Nanobody design against a Chloroflexota nitroreductase

Target nitroreductase: MNKFGNYLSEVFKENFKLIKYFSKFHLWVLRISKYTFLNSLIGIPVLVLITTGRSSGKERYAPLTYFPDEDSFMIVASNGGNKIPPNWYRNLIKQDLVNVIINNENYKCTYNVLESEEREIAWIKINKIYSKYSEYEEISGRVIPVIKLTPIN

Starting nanobody: QVQLVESGGGLVQAGGSLRLSCAASGYTSSILARGWFRQAPGKEREGVAAMNLNTGRTLYADSVKGRFTISRDKGKNTVYLQMDSLKPEDTATYYCAAAIRVGPGLLGYQWGQGTQVTVSS

Structure prediction before any mutation:
């Protein structure tokens, strides 16, 4: 990681004091518009992941871009290249099931953190759509998790 | 990189009107949406109004529809909240907000310092 990667990490730290409000604006406009306002970022669709805070026990809501994969949805725990994974990922791995809101519909999902060849295949597909994730991985100094969310019957 | 400054708060009688302003400075071309939130004592901060800066589309909380209007002056990088037919329950600290592109594929959110609106009976 060079000076450029350290600079981006420091910029993210400077915005940390706003994290409790990070998604509040986005969550509100999604909900009140029935998922028609800011429901995509740069042409990539957005879902809301619902986890249970691992310390607080409270529901946590994270608007995330996602990548459809057959009957499943892939999300990426990049945290914008931060060395620390996002809180929603740290919550998710403590749970067996998660809830996801897509197009104003709630889905209960299992998840699989992709590994090895499956992760690499998914990573290539995702980077064809949004190539900046590879840059985030280089900056973060970690392997960025790719999570496959699968709705249950 | 984006600073938001609210103004226009104050004391007003029920039934009166007030106009809030929110001036943006810095990397304003990176702002995708602007909005207004409010927080009354002992309550959670709640959404009031929002505008998509690319499409001009607006959203309003049900409690303020028909009474409040969000608008903008593109030349001054300023959004307004015109508040008409004010009620005591509109008493709150009003915050402006922006959804900002802070990096490739990364959104951040900036908030103003807040301005007090008090509506007396």
């Amino acid at each position: 990681m060079n000076k450029f990667g350290n600079y981006l990490s420091e910029v993210f730290k400077e915005n940390f004091k706003l994290i409790k409000y990070f998604s509040k604006f986005h969550l509100w406009v999604l909900r009140i518009s029935k998922y028609t306002f800011l429901n995509s970022l740069i042409g990539i669709p957005v879902l809301v992941l619902i986890t249970t805070g691992r310390s607080s026990g409270k529901e946590r809501y994270a608007p995330l871009t996602y990548f459809p994969d057959e009957d499943s949805f892939m999300i990426v725990a990049s945290n914008g290249g931060n060395k620390i994974p996002p809180n929603w990922y740290r919550n998710l791995i403590k749970q067996d099931l998660v809830n996801v809101i897509i197009n104003n519909e709630n889905y209960k999902c299992t998840y699989n953190v992709l590994e090895s060849e499956e992760r690499e295949i998914a990573w290539i597909k995702i980077n064809k759509i949004y190539s900046k994730y590879s840059e985030y991985e280089e900056i973060s100094g970690r392997v960025i998790p790719v999570i496959k969310l699968t709705p249950i019957n | 990189q984006v600073q938001l400054v609210e103004s226009g708060g104050g004391l007003v009688q029920a039934g009166g009107s007030l106009r809030l302003s929110c001036a943006a400075s810095g990397y304003t071309s990176s702002i995708l949406a602007r909005g207004w939130f409010r927080q009354a004592p002992g309550k959670e901060r709640e959404g009031v109004a929002a505008m998509n800066l690319n499409t001009g589309r607006t959203l309003y909380a049900d409690s303020v529809k028909g009474r409040f209007t969000i608008s903008r002056d593109k030349g001054k990088n300023t959004v307004y909240l015109q508040m008409d037919s004010l009620k005591p329950e509109d008493t709150a600290t009003y915050y402006c907000a922006a959804a900002i592109r802070v990096g490739p594929g990364l959104l951040g959110y900036q908030w103003g310092q807040g301005t007090q609106v008090t509506v007396s009976s």

The site centers on a target helix bearing Y21, F22, F25, W28, V29 and I32, followed by a loop with T36, F37 and L41. The nanobody covers it with its CDRs and framework, while CDR3 also reaches target Y130 and Y136. Numbering is sequential along each chain, with no antibody scheme applied. All structures and outcomes here are predicted, not measured. Each variant is built on the best design so far, called the working design, and compared with it.

The first variant combines L59W and L107Y. Binder L59, in CDR2, rests on target V29, I32, S33 and F37, and L107, in CDR3, on target L41. The pair underperforms in silico. No reliable complex emerges; the larger rings may crowd surfaces that suit leucine.

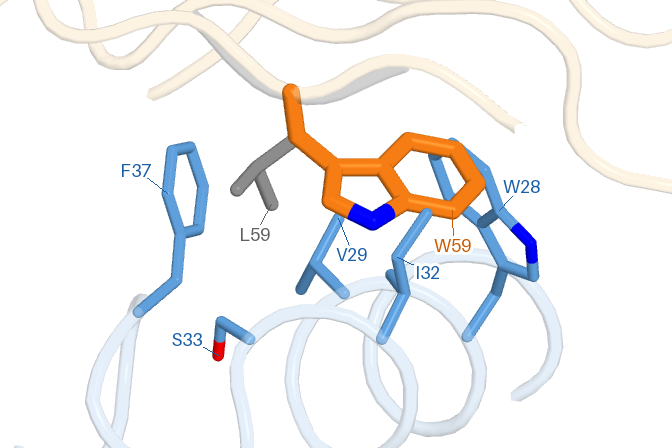
L59W near target V29, I32, S33 and F37, with the variant laid onto the earlier pose (old side chain gray, new orange, target residues blue). Only one of the repeated predictions is pictured each time, with dashes for its possible hydrogen bonds; some don't hold up in repeat predictions, and the text doesn't count them.

R34K and A99F alter two binder residues at target F25, which R34 in CDR1 grazes and A99 in CDR3 lies against. In silico, this variant underperforms. Its placement is uncertain, so contacts cannot say which mutation is responsible.

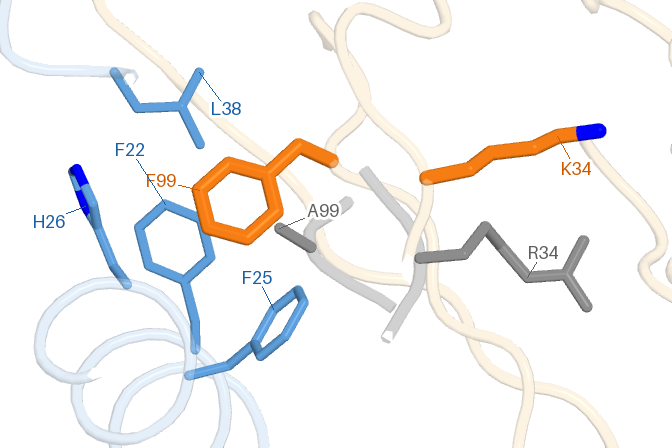
A99F and R34K with target F22, F25, H26 and L38.

P104I and L107G both fall in CDR3. Binder P104 touches target K132 and hydrogen-bonds through its backbone to Y130 and Y136, while L107 meets L41. The variant outperforms the start in silico and becomes the working design. I104 nestles among target I44, T65, Y130 and Y133, and G107 only brushes F22. A branched hydrophobic side chain plausibly suits that pocket, and glycine may let the loop settle, but their contributions are not separated.

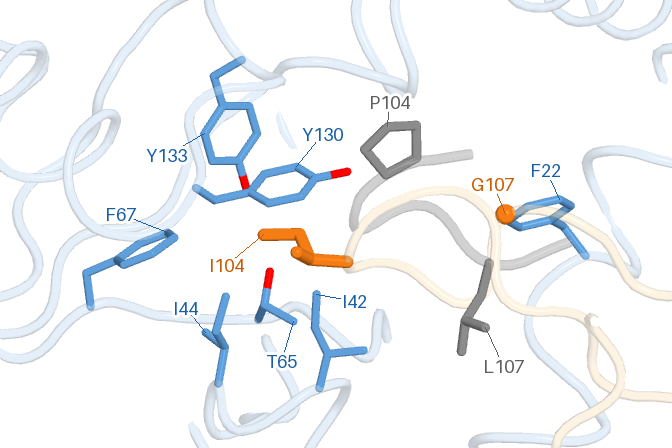
P104I and L107G with target F22, I44, T65, Y130 and Y133, the old binder laid onto the new pose.

R57K comes with the reversion I104P. Binder R57, in CDR2, leans on target F37 and hydrogen-bonds to both the side chain and backbone of T36; I104 occupies its new pocket. Together they underperform in silico. K57 loses the bond to the target backbone, while P104 keeps the pocket contacts, adds I42 and forms a backbone hydrogen bond to Y133. Binder R45 and G105 also gain contacts, so the interface offers no clear explanation.

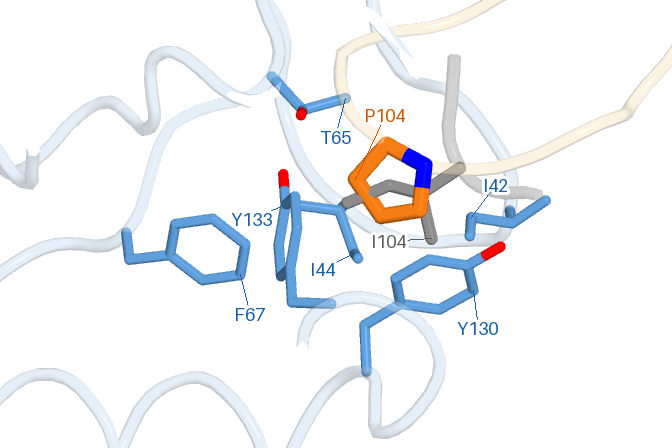
I104P among target I42, I44, T65, Y130 and Y133.

In N52L with A97P, the original CDR2 asparagine sits against target F37 and the CDR3 alanine just reaches F25. The result underperforms in silico. L52 adds target L38 and P97 presses on F25, but binder R57 loses its hydrogen bonds to T36. The extra nonpolar contact may come at the price of a shifted CDR2.

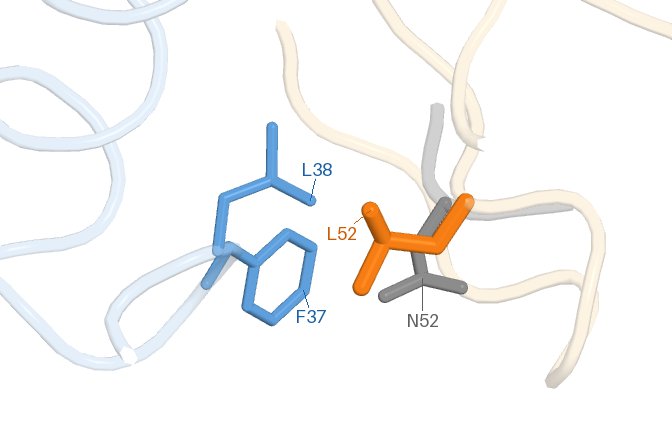
N52L beside target F37 and L38.

A99F is then tried alone, enlarging the alanine that faces target F25. It ties with the working design in silico and is not kept. The ring reaches target F22, F25, H26, L38 and L41, so there is room for it, yet wider contact brings no predicted gain. This casts suspicion on R34K in the earlier pair, although CDR3 has changed since then.

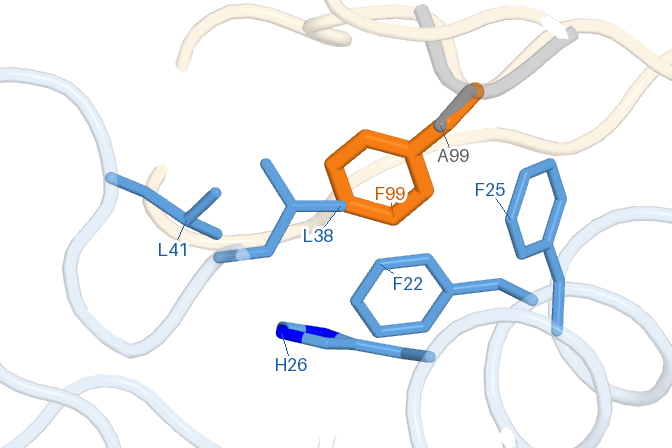
A99F with target F22, F25, H26, L38 and L41.

L32P and R101P replace a CDR1 leucine that skims target L38 and L41 and a CDR3 arginine lying on I42. This combination underperforms in silico, leaving no dependable pose. Proline restricts the backbone and removes an amide hydrogen, which could distort either loop.

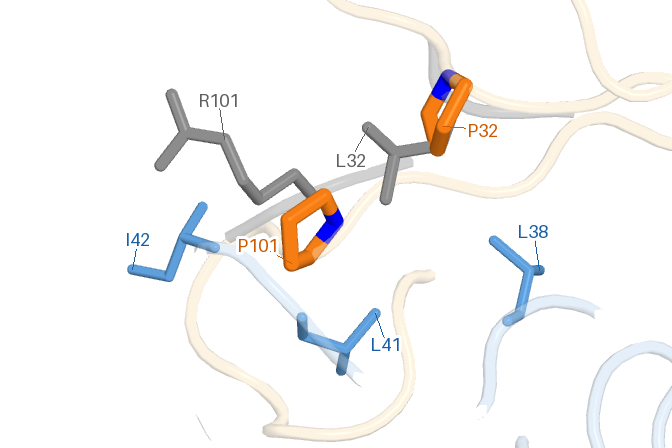
R101P and L32P near target L38, L41 and I42, with the variant laid onto the earlier pose.

N52I and G108D change the binder asparagine at target F37 and a CDR3 glycine at the edge of target F22. The variant underperforms by a wide margin in silico, and its docking is unresolved. Aspartate would bring charge to a hydrophobic surface. Both variants with a nonpolar residue at 52 also fare poorly, though neither isolates it.

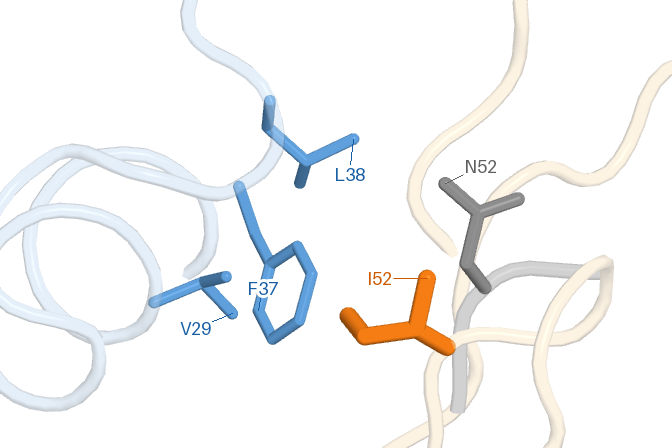
N52I near target V29, F37 and L38.

Next, A33V joins R57G. Binder A33, in CDR1, faces target F25, and R57 engages target T36 and F37. In silico, the pair underperforms heavily. With no trustworthy complex to inspect, one can only infer that valine crowds F25 or that glycine loosens CDR2.

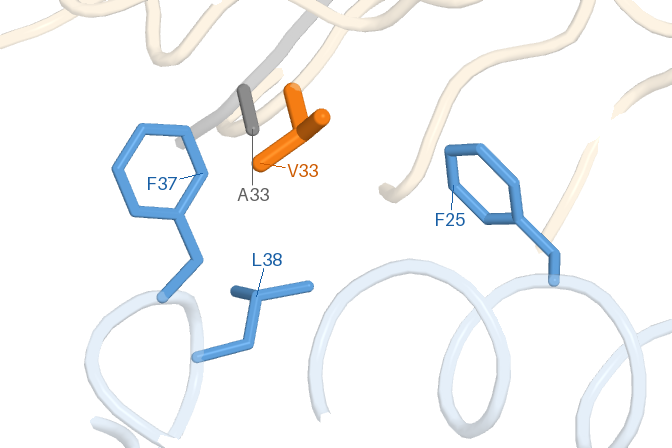
A33V near target F25, F37 and L38.

A98F and V102T affect CDR3 residues with only slight contact, A98 at target F25 and V102 at Y136. They severely underperform in silico, and the nanobody finds no settled position. A bulky ring at the base of CDR3, or a hydroxyl replacing a methyl, may upset the loop itself.

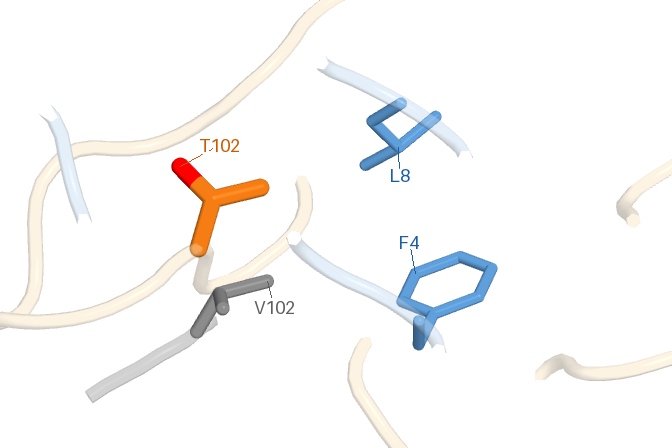
V102T with target F4 and L8.

L106I rearranges the branching of a CDR3 leucine that contacts target H26 and L41. It performs about as well as the working design in silico and is set aside. I106 lies against target N79 instead, and binder I104 picks up F67, suggesting that this part of the loop can adopt comparable arrangements.

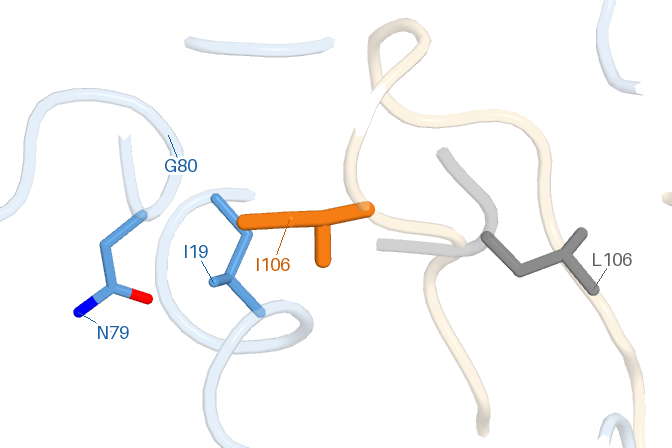
L106I with target I19, N79 and G80, the old binder laid onto the new pose.

L59Y and L106F put rings in place of the binder leucine on target V29, I32, S33 and F37 and the one on H26 and L41. The variant underperforms in silico and cannot be placed with confidence. As with L59W, an aromatic residue at 59 may be too large, though L106F could contribute.

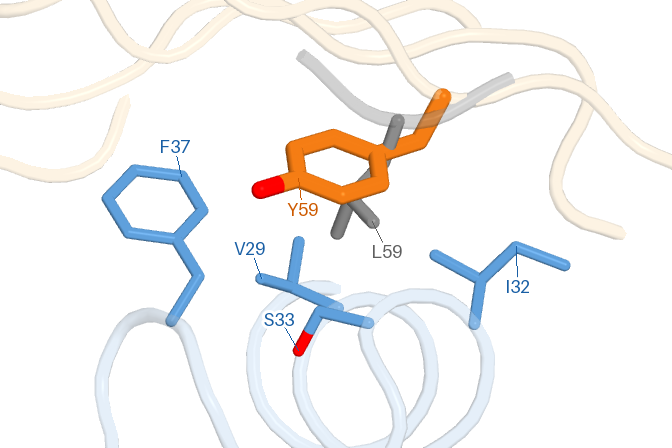
L59Y near target V29, I32, S33 and F37.

G108Y and Y109L change neighbors in CDR3. Binder G108 hardly reaches target F22, while Y109 lies across F22, S23, F25 and H26. This variant strongly outperforms the working design in silico and replaces it. Y108 covers target L18 and I19. L109 contacts Y21, F22 and F25 and makes a backbone-to-backbone hydrogen bond with L18. Binder L32 also gains target F22, and L106 gains F12 and I19. The pair seems to spread CDR3 over more hydrophobic surface, with the credit shared.

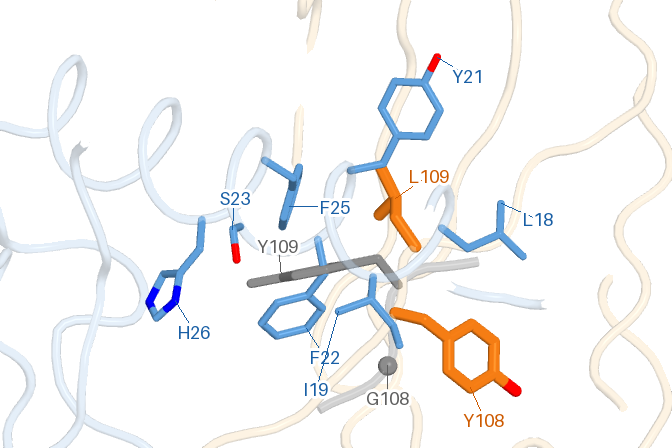
Y109L and G108Y with target L18, I19, Y21, F22 and F25.

R57I and Y108F remove polar groups from the binder arginine bonded to target T36 and the tyrosine on L18 and I19. The outcome in silico is essentially unchanged, and neither is retained. I57 merely brushes target F37, and F108 rests on N15 and L18. Binder A33 gains target F37, while L106 leaves G80. Unless the effects cancel, neither the T36 bonds nor the tyrosine hydroxyl is essential here.

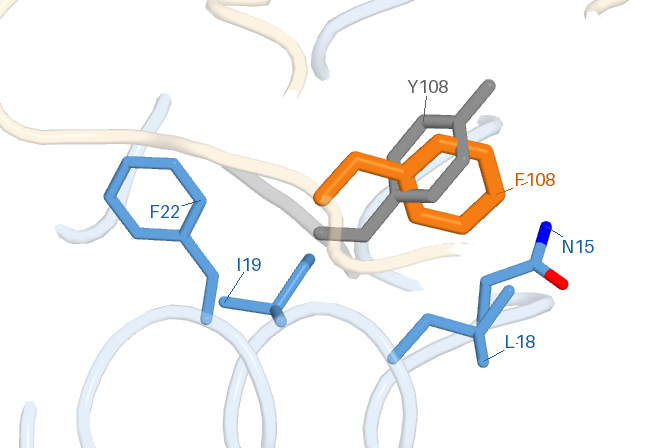
Y108F with target N15, L18, I19 and F22.

L59Y returns alongside L109I. Binder L59 still sits on target V29, I32, S33 and F37, and L109 on Y21, F22 and F25, with its backbone bonded to L18. The pair greatly underperforms in silico, yielding no credible complex. Crowding at 59 would fit every aromatic substitution tried there, and isoleucine's branch next to the backbone might also disturb 109.

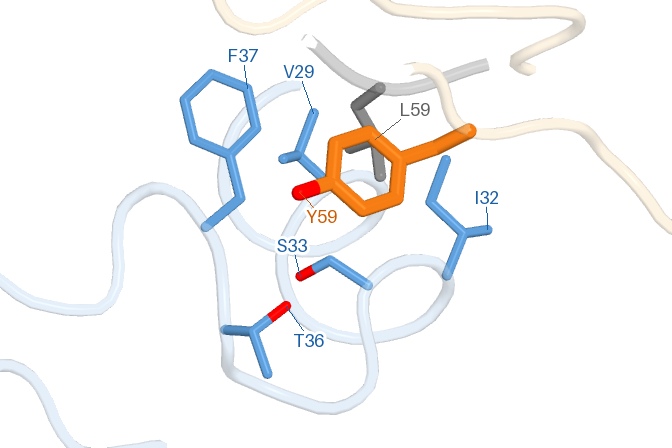
L59Y near target V29, I32, S33, T36 and F37.

R101F alone replaces the CDR3 arginine lying on target I42. It outperforms the working design in silico and is carried forward. F101 meets the same isoleucine, probably a better partner for a nonpolar ring than for a charged side chain. The loop also adjusts: binder I104 trades target I44 for I42, L106 trades I19 for L8, and L109 loses F22.

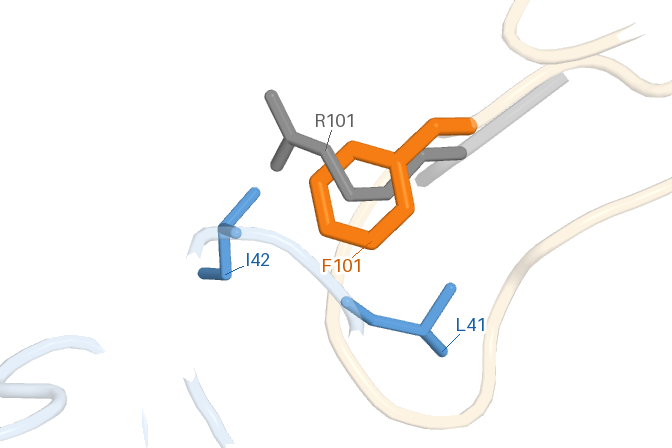
R101F beside target L41 and I42.

The best design overall carries R101F, P104I, L107G, G108Y and Y109L, all in CDR3. It far outperforms the start in silico, with a confidently predicted interface.

Final nanobody: QVQLVESGGGLVQAGGSLRLSCAASGYTSSILARGWFRQAPGKEREGVAAMNLNTGRTLYADSVKGRFTISRDKGKNTVYLQMDSLKPEDTATYYCAAAIFVGIGLGYLQWGQGTQVTVSS

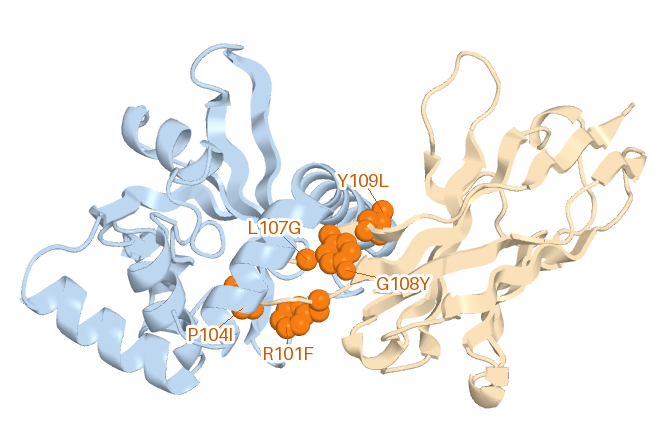
The whole final complex, target pale blue and binder pale orange, with side chains that differ from the start as orange spheres.

For this target, the predictions favor a largely hydrophobic CDR3. They support phenylalanine at binder 101 against target I42, and isoleucine at 104 among I42, T65, Y130 and Y133, with backbone hydrogen bonds to Y130 and Y136. An aliphatic residue at 106, finally on target L8, F12, G80 and Y136, is followed by glycine at 107. An aromatic ring at 108 covers target N15, L18 and I19, and leucine at 109 meets Y21 and F25 while bonding to the L18 backbone.

Elsewhere the predictions favor keeping what is there: binder A33, A50 and framework F37 around target F25, N52 on target F37, and L59 on V29, I32, S33 and F37. Binder R57 bonds to target T36 but appears replaceable in at least one setting, and a ring at 99 adds no predicted benefit. They disfavor aromatics at 59 and, more tentatively, nonpolar replacements at 52, new prolines in the loops, charge at 108 and added bulk at 33 or 98, all of which were tested only in pairs.